# Mutations in a minibinder against FlbD

The target is the bacterial flagellar protein FlbD.

Target sequence: MIALTRLNGTKYYLNADLIVTVEGTPDTVISLTNGTKFVVKDRPEEVVHLIIEYQKLVHNTAKELVRGE

Starting minibinder: SNKRRSSLSRAFLRTTIRLARLIIRLAGGKADDDDDDDDDDDGIADRFEKNLEKAKKAVEKSKSKTAKEGYEWLASL

The two are predicted to dock like this:
Amino acid sequence: MIALTRLNGTKYYLNADLIVTVEGTPDTVISLTNGTKFVVKDRPEEVVHLIIEYQKLVHNTAKELVRGE
Amino acid sequence: SNKRRSSLSRAFLRTTIRLARLIIRLAGGKADDDDDDDDDDDGIADRFEKNLEKAKKAVEKSKSKTAKEGYEWLASL
């Protein structure tokens, strides 16, 4: 899960695996695999950074589960 | 077990391809949506490599630290 900030300031928690595009013009628009789009305050670079850190966490967890083999 | 690579889910591999495309776009490159035909997953590793190479080219031209960081991590997989 990554935490994004809606335009009204509330948090939105999203499975980063679902994100297809992140576009900034000038608001950040996130498109999901199911075709849903929503707007957040986070800048596109910030959103992509959160996705990267999420994927690193997922990869490290998977690596630890199989490391003893 | 020698199944470290095979223990990664198809969903994880699919999300890394999507991340590569996000990196391409963040770096100012063009991610081709027509390459999103995912009905045949037999070539998922090849698809990952193709998107990784596109990301490399885009990141070389970009000033985005985030795009460069993302590419470097993907390349380390």
């Amino acid at each position: 899960m990554i935490a994004l900030t809606r335009l009204n300031g509330t948090k939105y928690y999203l499975n980063a695996d679902l994100i297809v595009t992140v576009e900034g013009t000038p608001d950040t628009v996130i498109s999901l695999t199911n075709g849903t789009k929503f707007v957040v305050k986070d800048r596109p670079e910030e959103v992509v950074h959160l996705i990267i850190e999420y994927q690193k966490l997922v990869h490290n967890t998977a690596k630890e589960l199989v490391r003893g083999e | 077990s020698n199944k470290r690579r095979s223990s990664l889910s198809r969903a994880f591999l699919r999300t890394t391809i999507r991340l590569a495309r996000l990196i391409i776009r963040l770096a100012g490159g063009k991610a081709d949506d027509d390459d999103d035909d995912d009905d045949d997953d037999d070539g998922i590793a090849d698809r990952f490599e193709k998107n990784l190479e596109k990301a490399k080219k885009a990141v070389e031209k970009s000033k985005s630290k985030t795009a460069k960081e993302g590419y470097e991590w993907l390349a380390s997989l």

Every structure and outcome here comes from computational prediction, with no affinity measured.

## Step 1: Leu26 to Thr, Gly70 to Lys

Each step mutates the template, the best binder so far, initially the starting design. Its Leu26, in helix 1, rests against target Pro44, Glu45 and Val48, while Gly70, in helix 3, grazes target Ile52.

Predicted binding is far weaker, and the template stays. No reliable complex emerges. Threonine may cover too little nonpolar surface, or lysine may not fit the space beside Ile52.

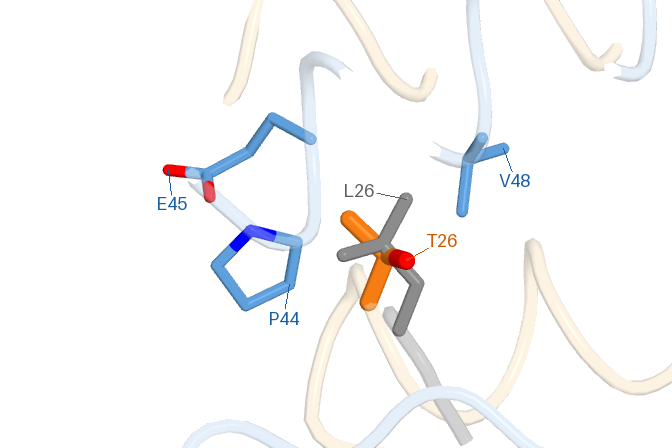
Leu26 to Thr near target Pro44, Glu45 and Val48, with the old side chain gray, the new one orange and target residues blue. The close-ups each come from a single predicted structure, whose polar contacts are dashed; the text goes by what most predictions agree on, which may be fewer bonds.

## Step 2: Thr15 to Ala, Leu22 to Ile, Asp46 to Arg

In helix 1, Thr15 touches target Asp17 and hydrogen-bonds to Gln55, and Leu22 lies on target Thr21 and Val22. Asp46, in helix 2, has no stable target contact.

The calculation favors this variant, which becomes the template. Ala15 keeps only the Asp17 contact, Ile22 shifts onto target Ile19, Val20 and Val48, and Arg46 stays off the interface. Binder Arg18 also reaches target Thr33, and binder Thr66 hydrogen-bonds to target Glu45. Isoleucine's more hydrophobic surroundings may help, though the three mutations cannot be separated.

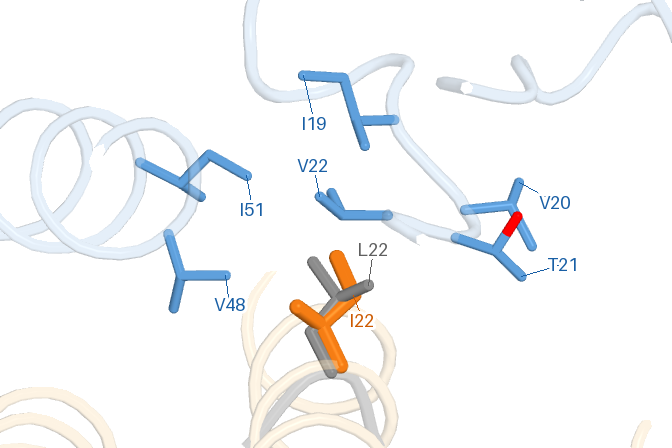
Leu22 to Ile among target Ile19, Val20, Thr21, Val22, Val48 and Ile51.

## Step 3: Leu19 to Met, Ser64 to Glu

Leu19, in helix 1, nestles against target Ile51, Ile52 and Gln55. Ser64, in a loop, hydrogen-bonds to target Glu45.

The pair is disfavored by the calculation. Met19 misses Ile51, and Glu64 puts a negative charge beside Glu45. Binder Arg18 and Thr66 also lose their hydrogen bonds to the target. Poorer packing and charge repulsion are both plausible causes.

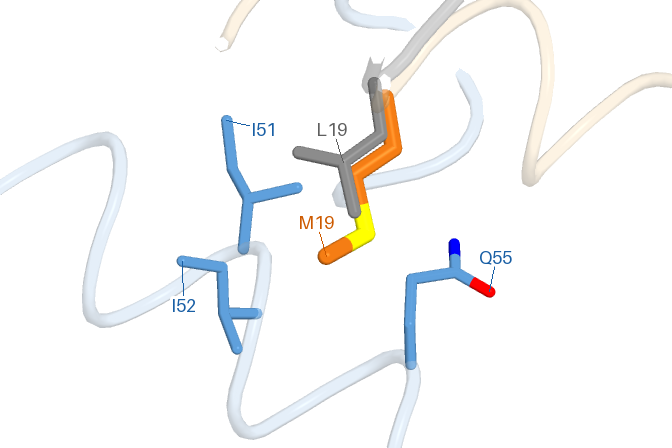
Leu19 to Met beside target Ile51, Ile52 and Gln55.

## Step 4: Arg18 to Gln, Leu19 to Glu, Arg25 to Tyr

All three sit in helix 1. Arg18 hydrogen-bonds to the backbone of target Asp17 and touches Val20 and Thr33. Leu19 covers target Ile51, Ile52 and Gln55, and Arg25 brushes target Thr21.

The result is much weaker predicted binding, with no dependable pose. Burying a carboxylate against two isoleucines is probably costly, and glutamine may be too short to replace arginine.

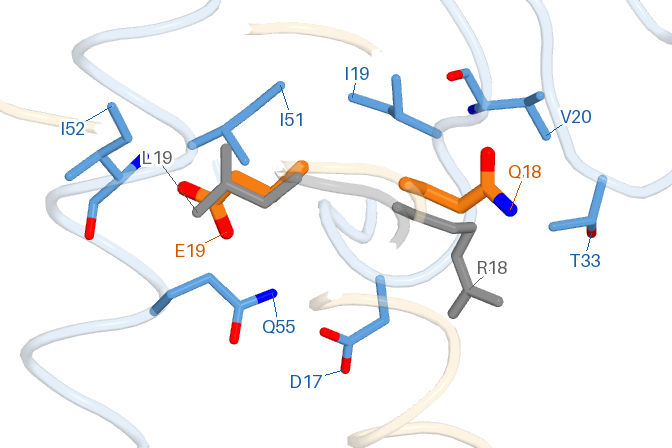
Leu19 to Glu and Arg18 to Gln near target Asp17, Val20, Thr33, Ile51, Ile52 and Gln55.

## Step 5: Ile22 to Glu, Leu26 to Ala, Ser64 to Phe

Ile22 contacts target Ile19, Val20 and Val48, Leu26 contacts target Pro44, Glu45 and Val48, and Ser64 hydrogen-bonds to that same Glu45.

The calculation strongly disfavors the set and cannot place the binder confidently. A likely reason is that Val48 loses two hydrophobic partners at once, one becoming charged and the other much smaller.

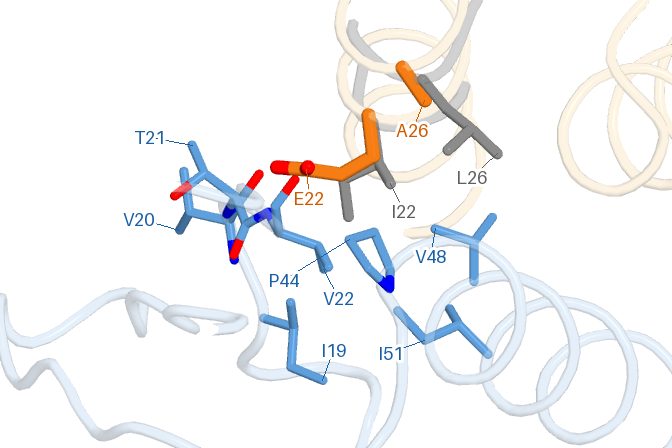
Ile22 to Glu and Leu26 to Ala, overlaid on the template pose near target Ile19, Val20, Pro44 and Val48.

## Step 6: Ala15 to Pro, Leu77 to Arg

Ala15 sits against target Asp17, and the binder's last residue, Leu77, leans on target His59.

Predicted binding is weaker. Pro15 still touches Asp17, and its backbone hydrogen-bonds to target Gln55, but Arg77 only skims His59. The thinner packing, or strain from proline within a helix, may outweigh the new bond.

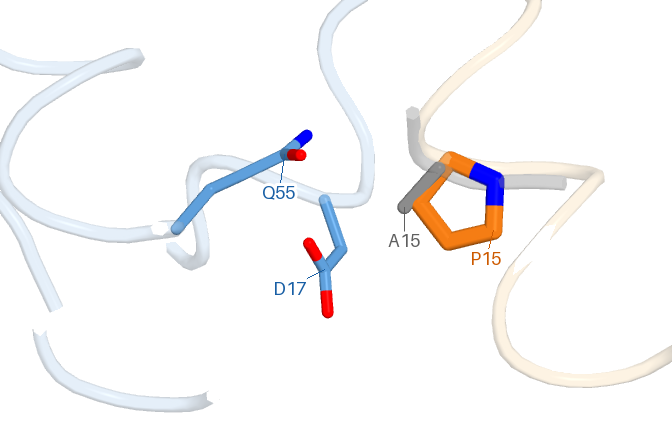
Ala15 to Pro with target Asp17 and Gln55.

## Step 7: Leu26 to Arg, Trp73 to Leu

Leu26 covers target Pro44, Glu45 and Val48. Trp73, in helix 3, lies across target Gln55, Lys56 and His59.

This variant is heavily disfavored by the calculation, and its pose is uncertain. Arginine could in principle pair with Glu45, but probably suits Val48 poorly, while leucine lacks tryptophan's broad, flat face.

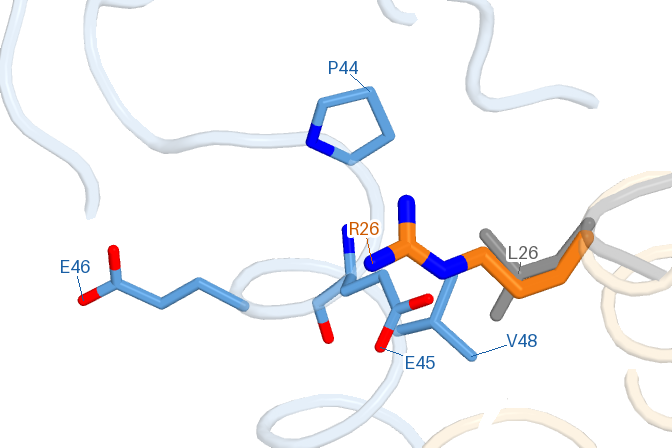
Leu26 to Arg, overlaid on the template pose near target Pro44, Glu45, Glu46 and Val48.

## Step 8: Thr16 to Asn, Trp73 to Phe

Thr16, in helix 1, only just reaches target Gln55, which Trp73 also contacts along with target Lys56 and His59.

Predicted binding is stronger, and both mutations enter the template. Asn16 presses against Gln55 and hydrogen-bonds to it, while Phe73 keeps all of tryptophan's partners. The gain comes despite binder Ser64 and Thr66 losing their hydrogen bonds to target Glu45. Pairing two amide side chains may help, and a smaller ring seems sufficient at 73.

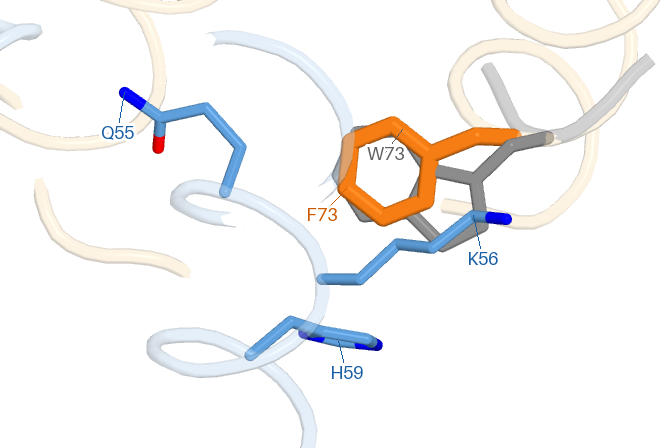
Trp73 to Phe against target Gln55, Lys56 and His59.

## Step 9: Phe12 to Tyr, Arg18 to Met, Leu19 to Trp

Phe12, in helix 1, meets target Val58 and His59. Arg18 bonds to the backbone of target Asp17 and touches Val20 and Thr33, while Leu19 sits on target Ile51, Ile52 and Gln55.

Predicted binding falls sharply, leaving no trustworthy complex. Methionine cannot donate arginine's hydrogen bond, tryptophan may overfill the leucine site, and tyrosine brings a hydroxyl toward a partly nonpolar patch. Any could be responsible.

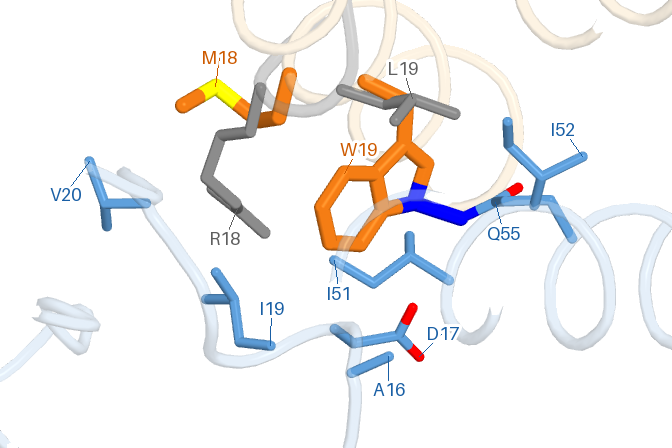
Leu19 to Trp and Arg18 to Met near target Asp17, Val20, Ile51, Ile52 and Gln55.

## Step 10: Asp35 to Glu, Asp40 to Ser

Both aspartates belong to the binder's acidic loop, and neither has a lasting target contact.

Predicted binding is essentially unchanged, so the template stays. The new residues also remain off the interface. The salt bridge from binder Arg25 to target Glu23 disappears, which suggests it contributes little.

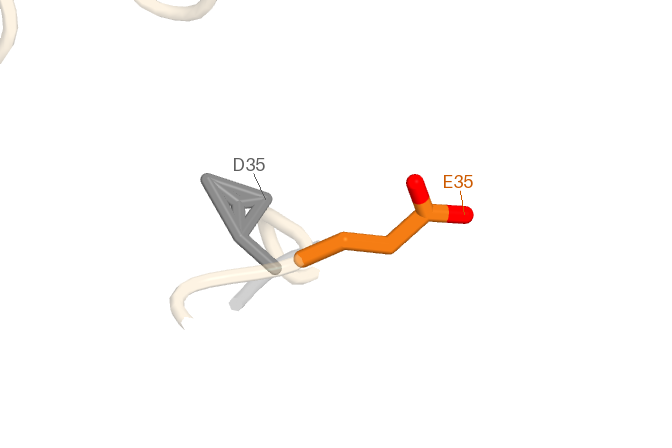
Asp35 to Glu, with no target residue close enough to draw.

## Step 11: Ala15 to Val, Leu77 to Asp

Ala15 touches target Asp17, and Leu77 touches target His59.

The calculation disfavors the pair. Val15 keeps its contact and Asp77 hydrogen-bonds to His59, while binder Ser64 regains its bond to target Glu45. However, binder Asn16 leaves target Gln55, and binder Phe12 shifts from His59 to target Ala62. Branched valine may nudge helix 1, or His59 may prefer a nonpolar neighbor.

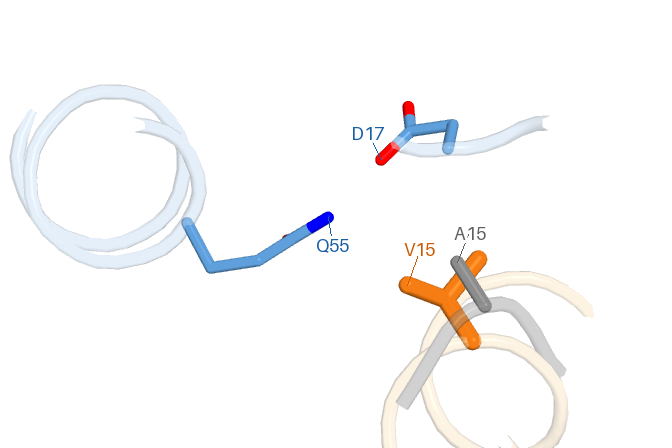
Ala15 to Val with target Asp17 and Gln55.

## Step 12: Arg18 to Leu, Phe73 to Glu

Arg18 links to the backbone of target Asp17 and contacts Val20 and Thr33. Phe73 spans target Gln55, Lys56 and His59.

Binding is predicted to be far weaker, and the model finds no convincing pose. Leucine cannot make arginine's hydrogen bond, and any attraction between glutamate and Lys56 may be a poor exchange for aromatic packing.

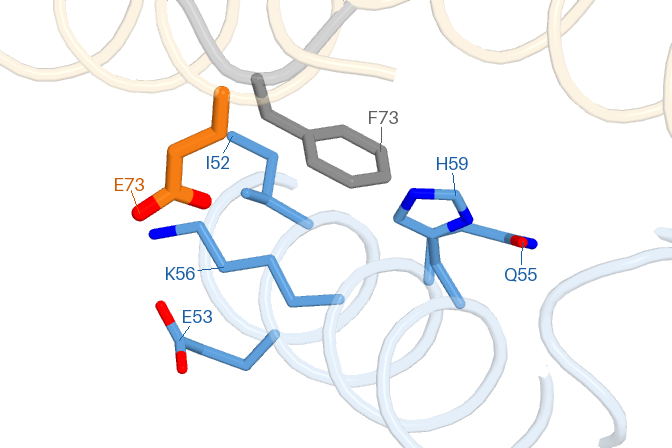
Phe73 to Glu, overlaid on the template pose near target Ile52, Glu53, Gln55, Lys56 and His59.

## Step 13: Asp39 to Ala, Gly43 to Glu

Neither Asp39, in the acidic loop, nor Gly43, in helix 2, contacts the target consistently.

The variant is favored by the calculation and becomes the template. The new residues make no stable contacts either, but binder Asp34 now rests on target Val20, and binder Arg25 loses its salt bridge to target Glu23. The contacts do not clearly explain the gain; replacing glycine might steady helix 2.

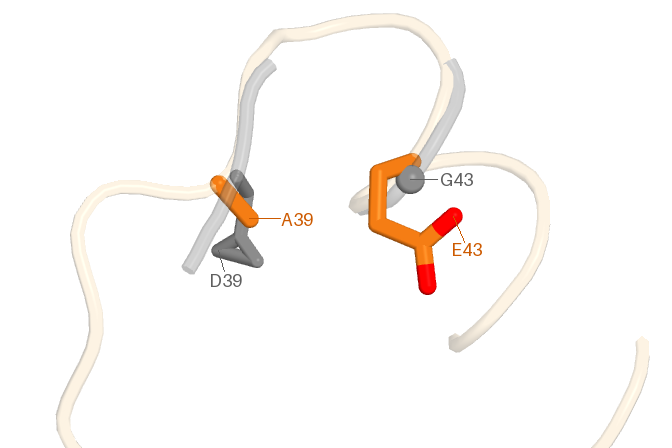
Asp39 to Ala and Gly43 to Glu, with no target residue close enough to draw.

## Step 14: Ile22 to Val, Leu26 to His

Ile22 reaches target Ile19, Val20 and Val48, while Leu26 now contacts target Glu45 and Val48.

Predicted binding weakens. Val22 retains only Val48, and binder Asp34 leaves target Val20. His26 keeps leucine's partners and adds target Pro44. Valine appears too short to span the site, and histidine may be too polar beside Val48.

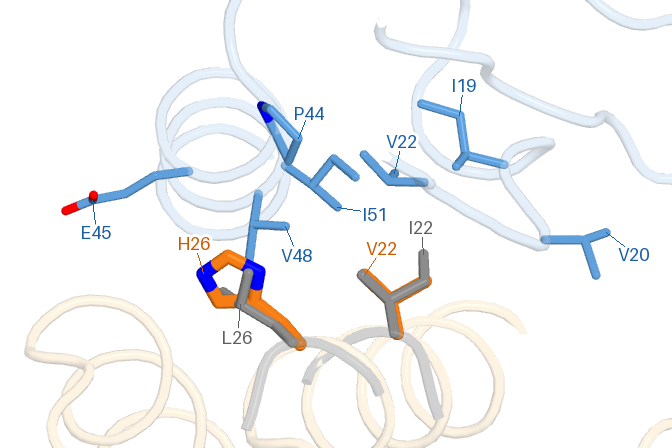
Ile22 to Val and Leu26 to His near target Ile19, Val20, Pro44, Glu45 and Val48.

## Step 15: Arg18 to Asn, Glu69 to Phe, Phe73 to Asn

Arg18 bonds to the backbone of target Asp17 and touches Thr33. In helix 3, Glu69 grazes target His49 and Ile52, and Phe73 covers target Gln55, Lys56 and His59.

The calculation strongly disfavors these mutations and yields no reliable pose. Asparagine probably lacks the reach needed at 18 and the surface needed at 73, and a ring at 69 does not rescue the design.

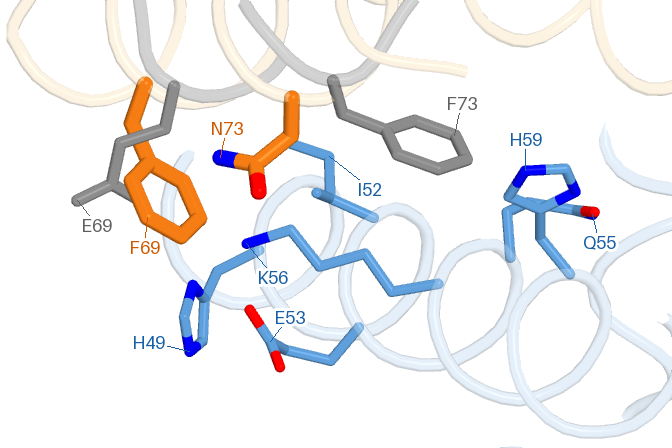
Phe73 to Asn and Glu69 to Phe, overlaid on the template pose near target His49, Ile52, Gln55, Lys56 and His59.

## Step 16: Leu26 to Tyr, Thr66 to Leu, Phe73 to Trp

Leu26 and Thr66, the latter in helix 3, share target Glu45 and Val48, with Thr66 also touching target His49. Phe73 lies on target Gln55, Lys56 and His59.

Together they give weaker predicted binding. Each position keeps its partners, and Leu66 adds target Ile52. Yet binder Asn16, Leu19 and Ile22 lose packing against target Gln55, Ile51 and Val48, respectively. The added bulk may hold helix 1 away from the surface.

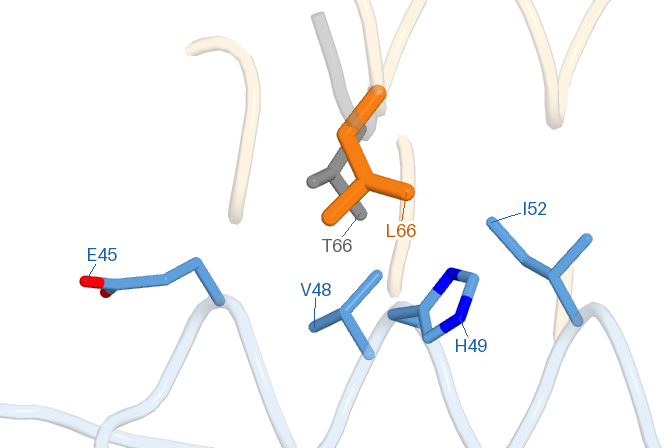
Thr66 to Leu near target Glu45, Val48, His49 and Ile52.

## Step 17: Phe12 to Tyr, Arg25 to Ile

Phe12 is seated on target Val58 and His59, while Arg25 lightly touches target Val20 and Thr21.

Predicted binding is much weaker. Tyr12 keeps Val58 and hydrogen-bonds to the backbone of target Gln55, but loses His59, and Ile25 makes no stable contact. Binder Asn16 loses its bond to Gln55, and binder Asp34 leaves Val20. Satisfying the hydroxyl may displace the ring, although Ile25 could share the blame.

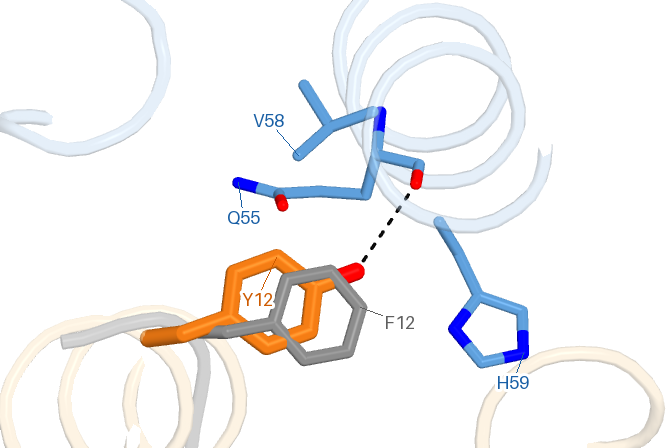
Phe12 to Tyr with target Gln55, Val58 and His59.

## Step 18: Asn16 to Ala, Leu19 to Phe

Asn16 touches and hydrogen-bonds to target Gln55, which Leu19 contacts along with target Ile51 and Ile52.

This pair is strongly disfavored by the calculation. Ala16 no longer engages the target, and Phe19 trades Gln55 for target Val48. Binder Ile22 loses Val48, and binder Asp34 loses target Val20. The ring may crowd Ile22 aside, while both mutations withdraw contacts from Gln55.

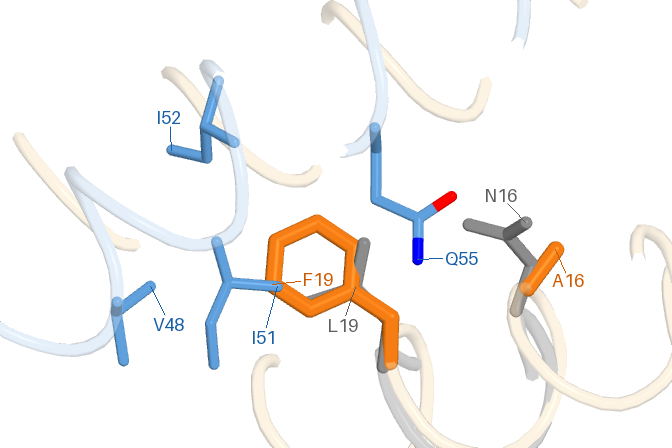
Leu19 to Phe and Asn16 to Ala near target Val48, Ile51, Ile52 and Gln55.

## Step 19: Leu8 to Met, Gly70 to Ala

Leu8, in a loop, brushes target His59, and Gly70 makes glancing contact with target Ile52.

Predicted binding drops steeply. Met8 has no stable contact. Ala70 and binder Phe73 now press on Ile52, and binder Leu26 regains target Pro44, but binder Asn16 and Leu19 both lose target Gln55. Even a methyl group at 70 may tilt the binder, though its effect is not separated from that of Met8.

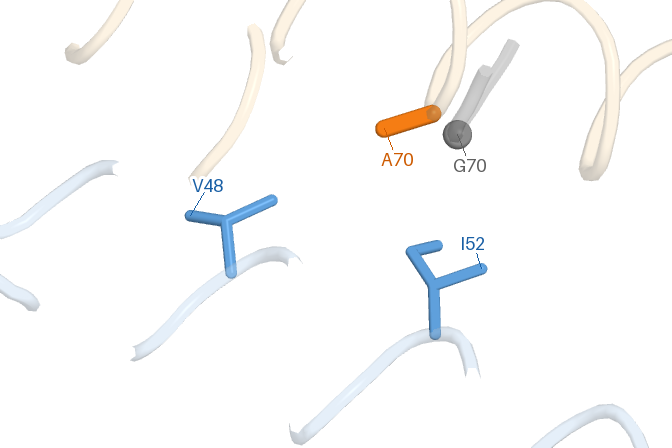
Gly70 to Ala beside target Val48 and Ile52.

## The resulting design and what FlbD wants

The best design is the template from step 13: SNKRRSSLSRAFLRANIRLARIIIRLAGGKADDDDDDDADDDEIARRFEKNLEKAKKAVEKSKSKTAKEGYEFLASL

It carries Thr15 to Ala, Thr16 to Asn, Leu22 to Ile, Asp39 to Ala, Gly43 to Glu, Asp46 to Arg and Trp73 to Phe. Its interface is modelled with confidence, and predicted binding is far stronger than at the start.

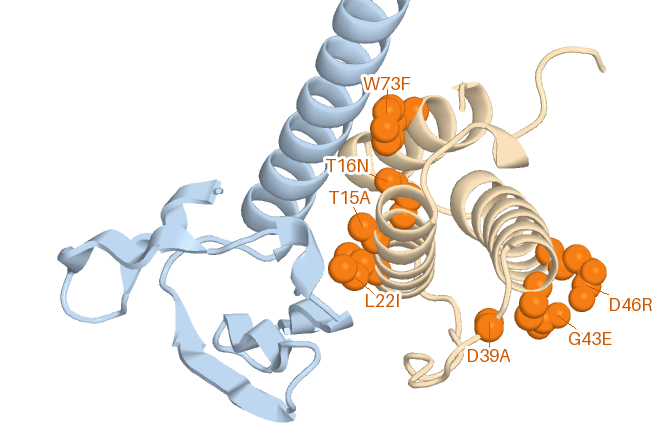
The final complex, with the target pale blue, the binder pale orange and side chains that differ from the start as orange spheres.

Because mutations always come in groups, the preference at each position is an inference. The predictions favor medium-sized aliphatic side chains along binder helix 1: Leu19 on target Ile51 and Ile52, Ile22 on target Ile19, Val20 and Val48, and Leu26 on target Val48 and Glu45. Further along, they favor binder Phe12, an aromatic ring at 73 and Leu77 around target His59.

The favored polar contacts run from binder Arg18 to the backbone of target Asp17 and from binder Asn16 to target Gln55. Small residues appear to suit the closest approaches, with alanine at binder position 15 and glycine at 70.

The calculation disfavors variants that put charge or rings at 19, 22 or 26, shrink those side chains, add a hydroxyl to Phe12, replace Arg18 or remove the ring at 73. A new contact is not enough when it comes at the cost of helix 1's hold on target Val48, Ile51 and Gln55.